Tuning a minibinder against a Sporomusaceae amidase

The target was an N-acetylmuramoyl-L-alanine amidase family protein from Sporomusaceae, or possibly one domain of it. The site lay across its beta strands, the helices beside them and the neighbouring loops.

Here is the target sequence: MSRVQGYGLNEKELIFMFICLDPGHSGPAEPGACFHNLHEADLNLAIALQTANALRQSGASVCLTRAENIVDDSLTWRAEFANTAGCDAFLSIHCNAAEDDTARGIESYYYPGSAPGRFLAGSVQNELNGLRYSLDRGVKDAFFTVLAATSMPAVLVECGFITQYQDRQILCAPSWQQAIGQALARSLLNVSV

And here is the starting design, a helical minibinder of 84 residues: MSRRERREELLRELEEALRELGKDRKEIIRLMRKKMRGEGELSEEEERKVREALRALAEVQRDFPEFSMYEIYRVYERLAEEEE

Folding the sequences together gives this model.
């Protein structure tokens, strides 16, 4: 018995969203922020994999700029791939750090002047804030290379501070990585641009 | 099985999957390089062809989440150079 007839999604609806996920940094060679042996790159990857799983379960097509630790990659190649493939949205996933170990919270960035980017960043920020695992640091603009070089709505999200105790406990927990990934997936699926 | 042995097995499986995508890999890689390196303009038909190929690679990645799109592209590129 086919559940697709009459009530299911057609094939066009299942493939019209093509999302590029960019787990920030690369691995041991370029780990991003560090706290002792904890590398941002590993957290970014874990969250990105959960986001990909959630998007695919919802019928979206997804590519990951990386799906493991890598050495040979560049920020410009990540953007050029997404542009050439015609991705509908680009999400770079990061975790923050500060010398002040009390700094915590979630923030999302779009490229200055991009209305579609700002709208997507708002969706991302809203979904993560709804999980209530940290503080709302707001939506901001910034001249990040991956945002500057992409031609579709693009966001860089800082999911929390690895240098702050409560955020770090959340970011390292597999169940929270899954919840964050599901929220990021919802943010991307809810935005029609 | 060691991590290296597991990855080598996955790479062989990836290569087989990429070979199933078709036989115009050399032309597609030429067009991808042209577009990605800013070496000229693609026609609308050429752009569609490249976009469809990259989206097919992304579908292969669904079965091989252990590889980045860059790694899959490099394997696809190598296959194009070896078998075309």
């Amino acid at each position: 018995m086919s559940r697709v007839q009459g009530y299911g999604l057609n094939e066009k609806e299942l493939i019209f969203m093509f999302i590029c996920l960019d787990p920030g940094h690369s691995g041991p060679a370029e780990p991003g922020a560090c706290f002792h042996n904890l590398h941002e790159a590993d957290l970014n990857l874990a969250i990105a994999l959960q986001t990909a799983n959630a998007l695919r379960q919802s019928g979206a097509s997804v590519c990951l700029t990386r799906a493991e630790n890598i050495v040979d990659d560049s920020l410009t190649w990540r953007a050029e791939f997404a542009n050439t493939a015609g991705c509908d949205a680009f999400l770079s996933i990061h975790c923050n750090a500060a010398e002040d170990d009390t700094a915590r919270g979630i923030e999302s960035y779009y490229y200055p002047g991009s209305a579609p980017g700002r709208f997507l960043a708002g969706s991302v920020q809203n979904e993560l804030n709804g999980l209530r695992y940290s503080l709302d640091r707001g939506v901001k603009d910034a001249f990040f290379t991956v945002l500057a070089a992409t031609s579709m709505p693009a966001v860089l999200v800082e999911c929390g501070f690895i240098t702050q105790y409560q955020d770090r406990q959340i970011l390292c927990a597999p169940s929270w990585q899954q919840a964050i990934g599901q929220a990021l997936a919802r943010s991307l699926l809810n935005v029609s641009v | 099985m060691s991590r290296r042995e597991r990855r080598e097995e996955l790479l062989r499986e990836l290569e087989e999957a990429l070979r199933e995508l078709g036989k115009d890999r050399k032309e597609i890689i030429r067009l991808m390089r042209k577009k990605m390196r800013g070496e000229g303009e693609l026609s609308e038909e050429e752009e569609r062809k490249v976009r469809e190929a990259l989206r097919a690679l992304a579908e292969v990645q669904r079965d091989f989440p252990e590889f980045s799109m860059y790694e899959i592209y490099r394997v696809y590129e190598r296959l194009a150079e070896e078998e075309e």

Every structure and every effect on binding came from computation, and none was measured. At the outset, the binder's third helix lay against target F18, C63, F81 and A85, its second helix touched target T84, and its fourth reached target W77. Each mutant was built on the best design so far, which we'll call the current lead, and compared with it.

When R3→L + Q61→R went into the binder, predicted affinity fell. Binder R3, in the first helix, had no steady contact, but Q61 in the third had rested against target L64 and hydrogen-bonded to its backbone. The mutant could not be placed reliably. Losing that bond was a plausible cause, though the two mutations were not separated.

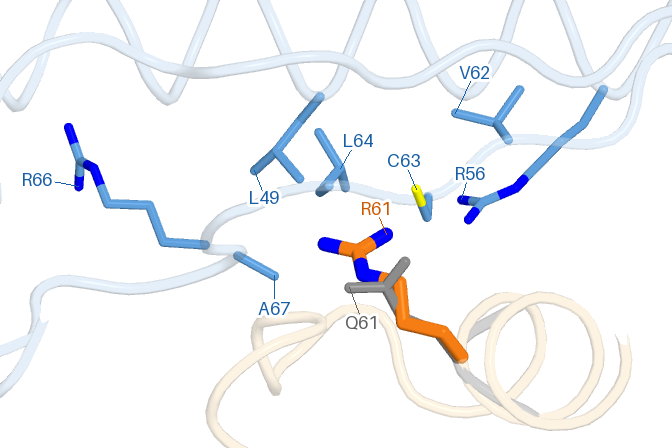
Q61→R, overlaid on the earlier pose near target C63, L64 and R66, with the old side chain gray, the new one orange and target residues blue. Only one of the repeated predictions is pictured each time, with dashes for its possible hydrogen bonds; the text follows the consensus of the predictions, so the two can differ.

M69→Y was expected to weaken binding. This methionine, in the binder's fourth helix, had nestled against target C63 and F81, and with tyrosine no clear binding arrangement emerged. Perhaps a flexible chain fitted that nonpolar patch better than a rigid ring.

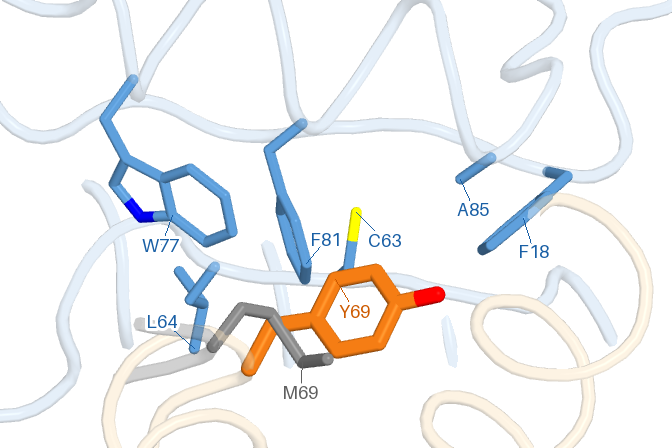
M69→Y beside target C63, W77 and F81.

The E47→R + Y70→K mutant was likely to bind far more avidly than the current lead. Binder position 47, in the third helix, made no steady contact either way. In the fourth helix, Y70 had touched target D72 and W77, and lysine kept only W77. The binder also shifted: its M32 and V50 reached target T84, and its R51 left target A85 and hydrogen-bonded to the backbone of target F16. Added positive charge may have suited this acidic neighbourhood, but neither mutation could take the credit alone. Both were carried forward.

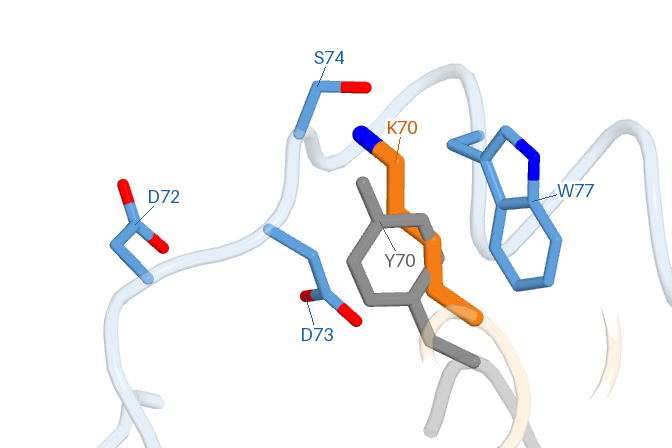
Y70→K beside target D72, S74 and W77.

The binder with V50→K + K70→L was predicted to bind far less avidly than the current lead. Its V50, in the third helix, had leaned on target T84, and its K70 on target W77. The mutant found no convincing position. Putting a charge into a packed contact could have hurt, as could removing one near target D72.

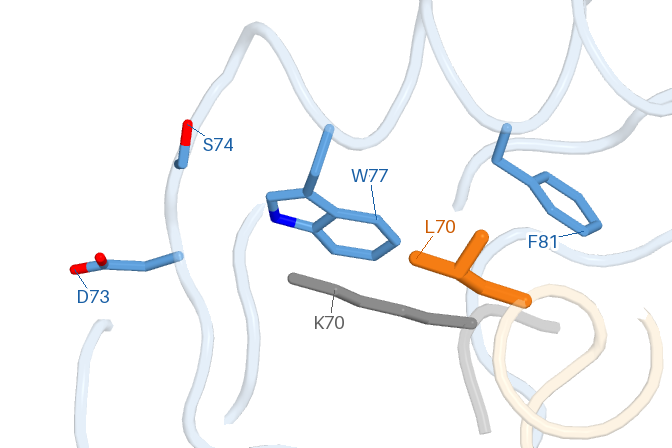
K70→L near target S74, W77 and F81.

With R55→I in the binder, computed affinity held about level. Isoleucine kept this third-helix position against target F18 and S61 but could not make arginine's hydrogen bond to the backbone of target F16. Elsewhere, contacts with target F18 and F81 appeared while others with T84 and A67 went, so gains may have offset losses. The lead kept arginine.

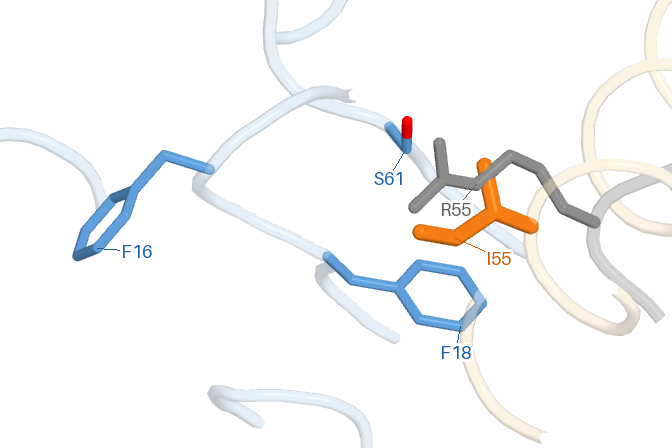
R55→I beside target F16, F18 and S61.

M32→H + P65→V was expected to weaken binding sharply. Binder M32, in the second helix, had touched target T84. Binder P65, in the loop before the fourth helix, had met target A67 and shared a backbone hydrogen bond with target E68. Replacing proline may have loosened the loop, but without a trustworthy model of the complex the cause stayed open.

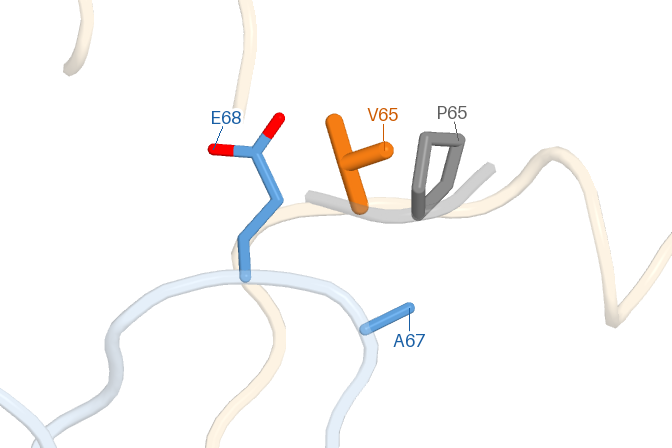
P65→V, overlaid on the earlier pose near target A67 and E68.

The K35→N + Y73→S mutant was likely to bind less avidly than the current lead. In the binder's second helix, asparagine kept lysine's contact with target T84 and added a hydrogen bond to it. In the fourth, Y73 had rested on target W77, whereas serine only grazed W77 and F81. Binder P65 also lost its backbone bond. The new hydrogen bond apparently could not repay those losses.

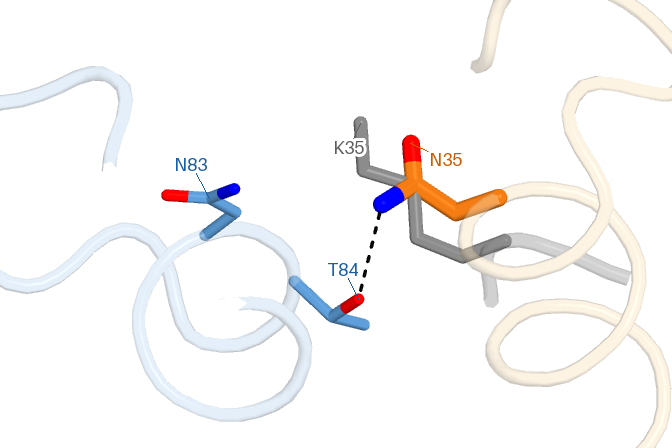
K35→N beside target N83 and T84.

The binder with V50→Q + K70→W was predicted to bind much less avidly than the current lead. The old residues had met target T84 and W77 respectively, and the mutant's placement was uncertain. Once again, a more polar residue at binder position 50 came with a lost charge at 70, so their effects could not be untangled.

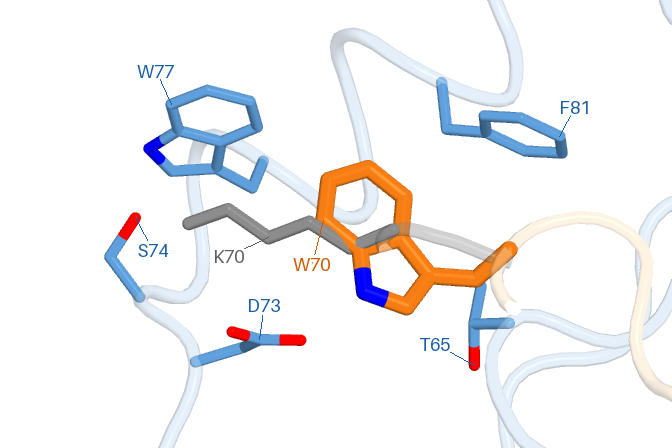
K70→W near target S74, W77 and F81.

When L54→A went into the binder, predicted affinity rose substantially. Leucine, midway along the third helix, had pressed against target F81, T84 and A85. Alanine sat against target F18 and A85, and binder P65 let go of target A67 and E68. Lost contacts hardly explained a gain, but a smaller side chain may have let the helix settle more comfortably. This mutant became the current lead.

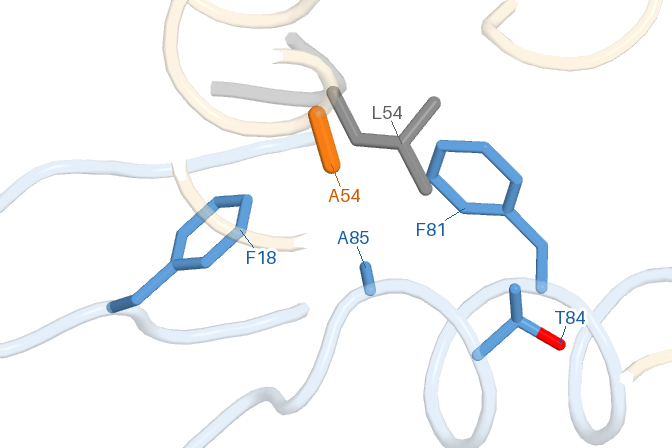
L54→A among target F18, F81, T84 and A85.

Q61→F was expected to weaken binding severely, and the complex could no longer be modelled with confidence. Phenylalanine's side chain had no way to replace the hydrogen bond from binder Q61 to the backbone of target L64. Together with the earlier arginine mutant, this suggested that glutamine's shape and polar tip both mattered.

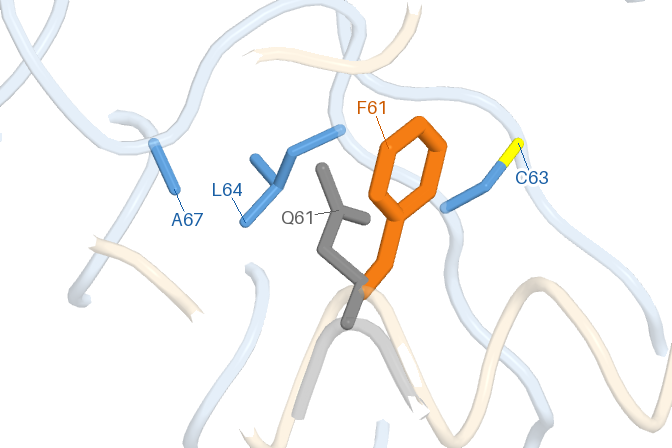
Q61→F, overlaid on the earlier pose near target C63, L64 and A67.

The E52→R mutant was likely to bind about as well as the current lead. Neither residue at this third-helix position made steady contact, which probably explained why reversing the charge mattered little. Binder S68 lost target I70, and binder M69 lost a backbone bond to target T65, at no evident cost. The mutation was not kept.

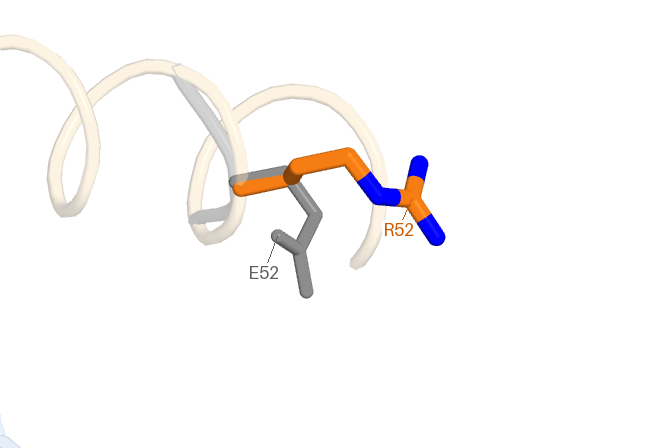
E52→R, with no target residue close enough to be drawn.

The binder with M32→H + F67→M was predicted to bind far less avidly than the current lead. Histidine still touched target T84, as methionine had. In the binder's loop, F67 had no steady contact, and its replacement merely brushed target A67. The contacts did not explain so large a drop.

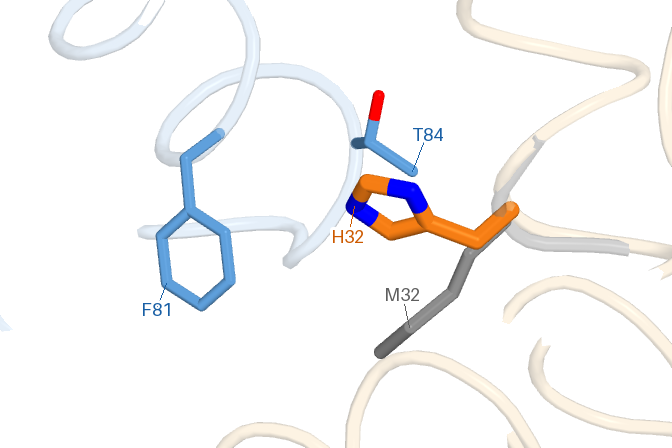
M32→H beside target F81 and T84.

With S68→I + M69→Q in the binder, computed affinity fell steeply. Loop residue S68 had touched target I70, while binder M69 had lain against target C63, W77 and F81, its backbone bonded to target T65. No dependable pose remained. A polar amide probably suited that greasy patch poorly, though extra bulk in the loop could also have contributed.

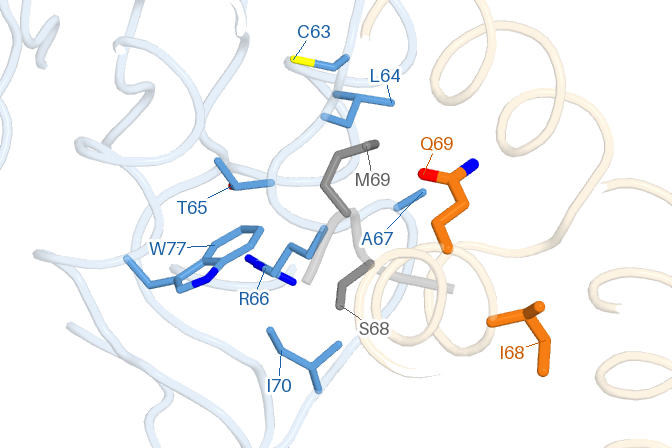
S68→I + M69→Q, overlaid on the earlier pose near target C63, T65, I70 and W77.

M32→S was expected to leave binding roughly as it was. Serine scarcely reached target T84, and binder M36 lost target W77 and E80, but binder K35 gained a hydrogen bond to the backbone of target N83. So methionine's contact with T84 seemed dispensable, and the two histidine mutants had presumably suffered from histidine itself or from their partner mutations. The lead stayed unchanged.

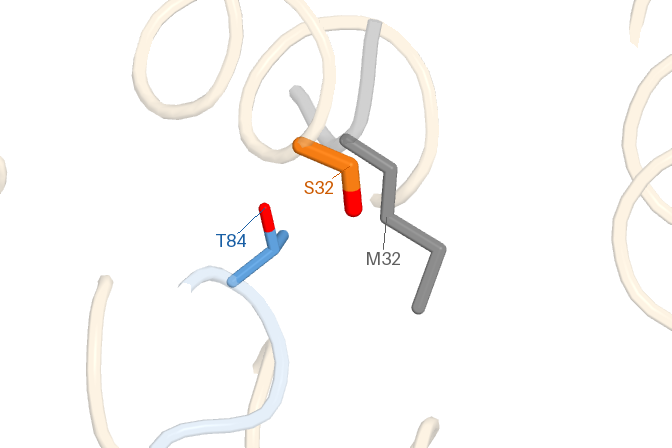
M32→S beside target T84.

The A54→Y mutant was likely to bind far less avidly than the current lead. Tyrosine kept target F18 and A85 and added F81 and T84, and binder K35 gained a bond to the T84 backbone. Yet binder M32 and V50 lost target T84, and binder M36 lost target W77. The ring may have acted as a wedge, touching more itself while lifting its neighbours away.

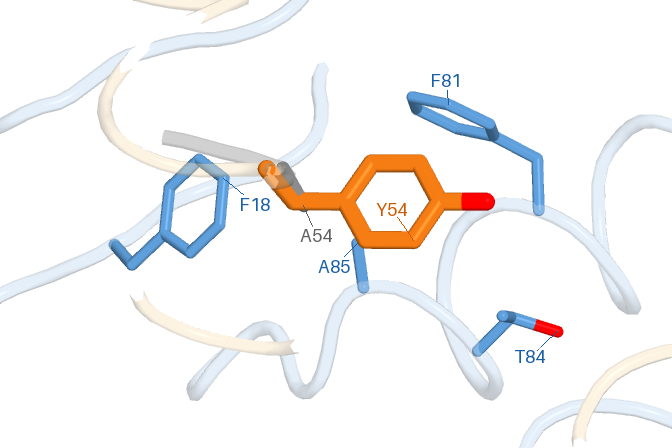
A54→Y among target F18, F81, T84 and A85.

The binder with R7→K + A54→V was predicted to bind less avidly than the current lead. Position 7, in its first helix, had no steady contact before or after. Valine added target F81 to alanine's contacts, and binder Y73 reached F81 too, but binder M69 lost target W77. Although valine was not tested alone, the result fitted a preference for little bulk at 54.

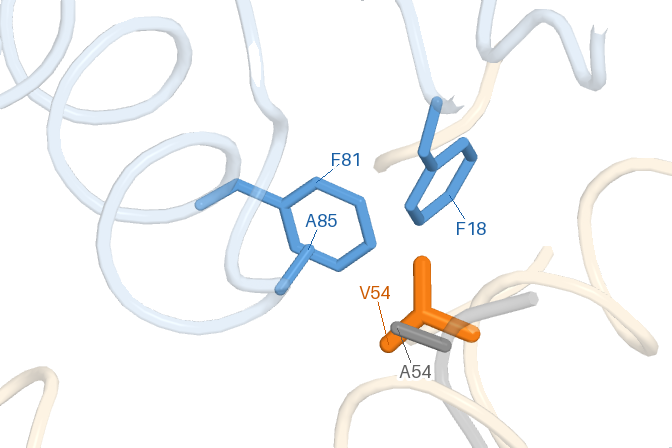
A54→V beside target F18, F81 and A85.

When A58→L + S68→V went into the binder, predicted affinity dropped sharply. Its A58, a turn along the helix from A54, had sat against target F18 and C63, and its S68 against target I70. The mutant had no well-defined placement. Crowding was a reasonable guess, and either larger side chain could have caused it.

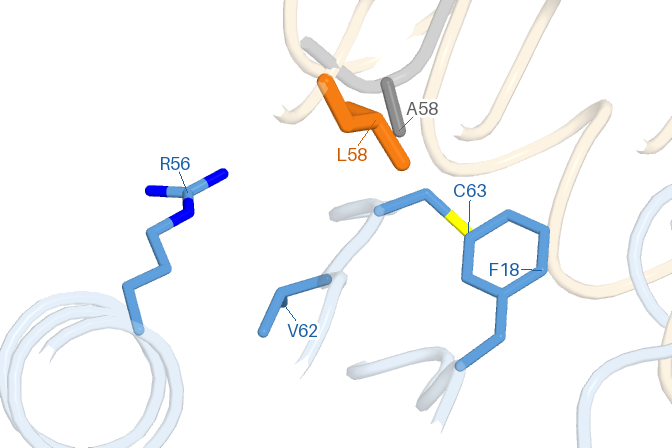
A58→L, overlaid on the earlier pose near target F18, V62 and C63.

The best design overall therefore carried E47→R + L54→A + Y70→K. It was predicted to bind far better than the start, with a confidently modelled interface.

Here is its sequence: MSRRERREELLRELEEALRELGKDRKEIIRLMRKKMRGEGELSEEERRKVREAARALAEVQRDFPEFSMKEIYRVYERLAEEEE

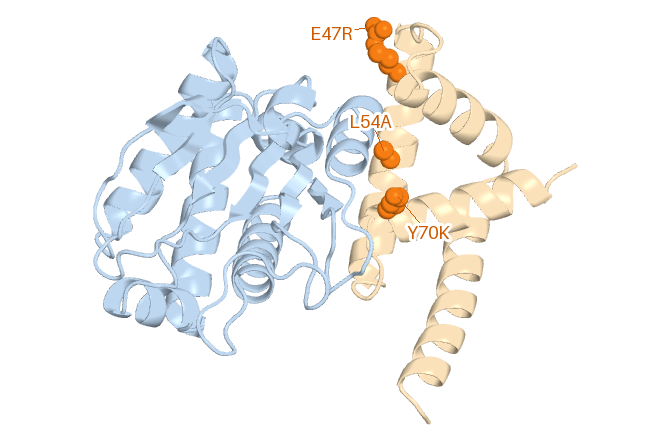
The whole final complex, with the target pale blue, the binder pale orange and the side chains that differ from the start as orange spheres.

So what did this target want? The predictions favored a third helix lying close against target F18, C63 and A85, with alanine at binder position 54 and, less certainly, at 58. Around that centre they favored polar anchors. Binder Q61 bonded to the backbone of target L64, and binder R51 bonded to the backbones of target F16 and G86 while forming a salt bridge with D88.

In the fourth helix, they favored flexible, nonpolar M69 against target C63, W77 and F81, with aromatic Y73 on W77. Beside them, binder K70 lay against W77 and, in the final model, formed a salt bridge with target D72. Binder K35, M36 and V50 covered target T84. There was some freedom, since the binder tolerated serine at 32, arginine at 52 and isoleucine at 55.

The clearest things to avoid were bulk at binder position 54 and the aromatic replacements at 61 and 69. On the weaker evidence of paired mutations, the predictions also discouraged histidine at 32, polar residues at 50 or 69, larger ones at 58 or 68, and giving up the proline at 65, the charge at 70 or the ring at 73.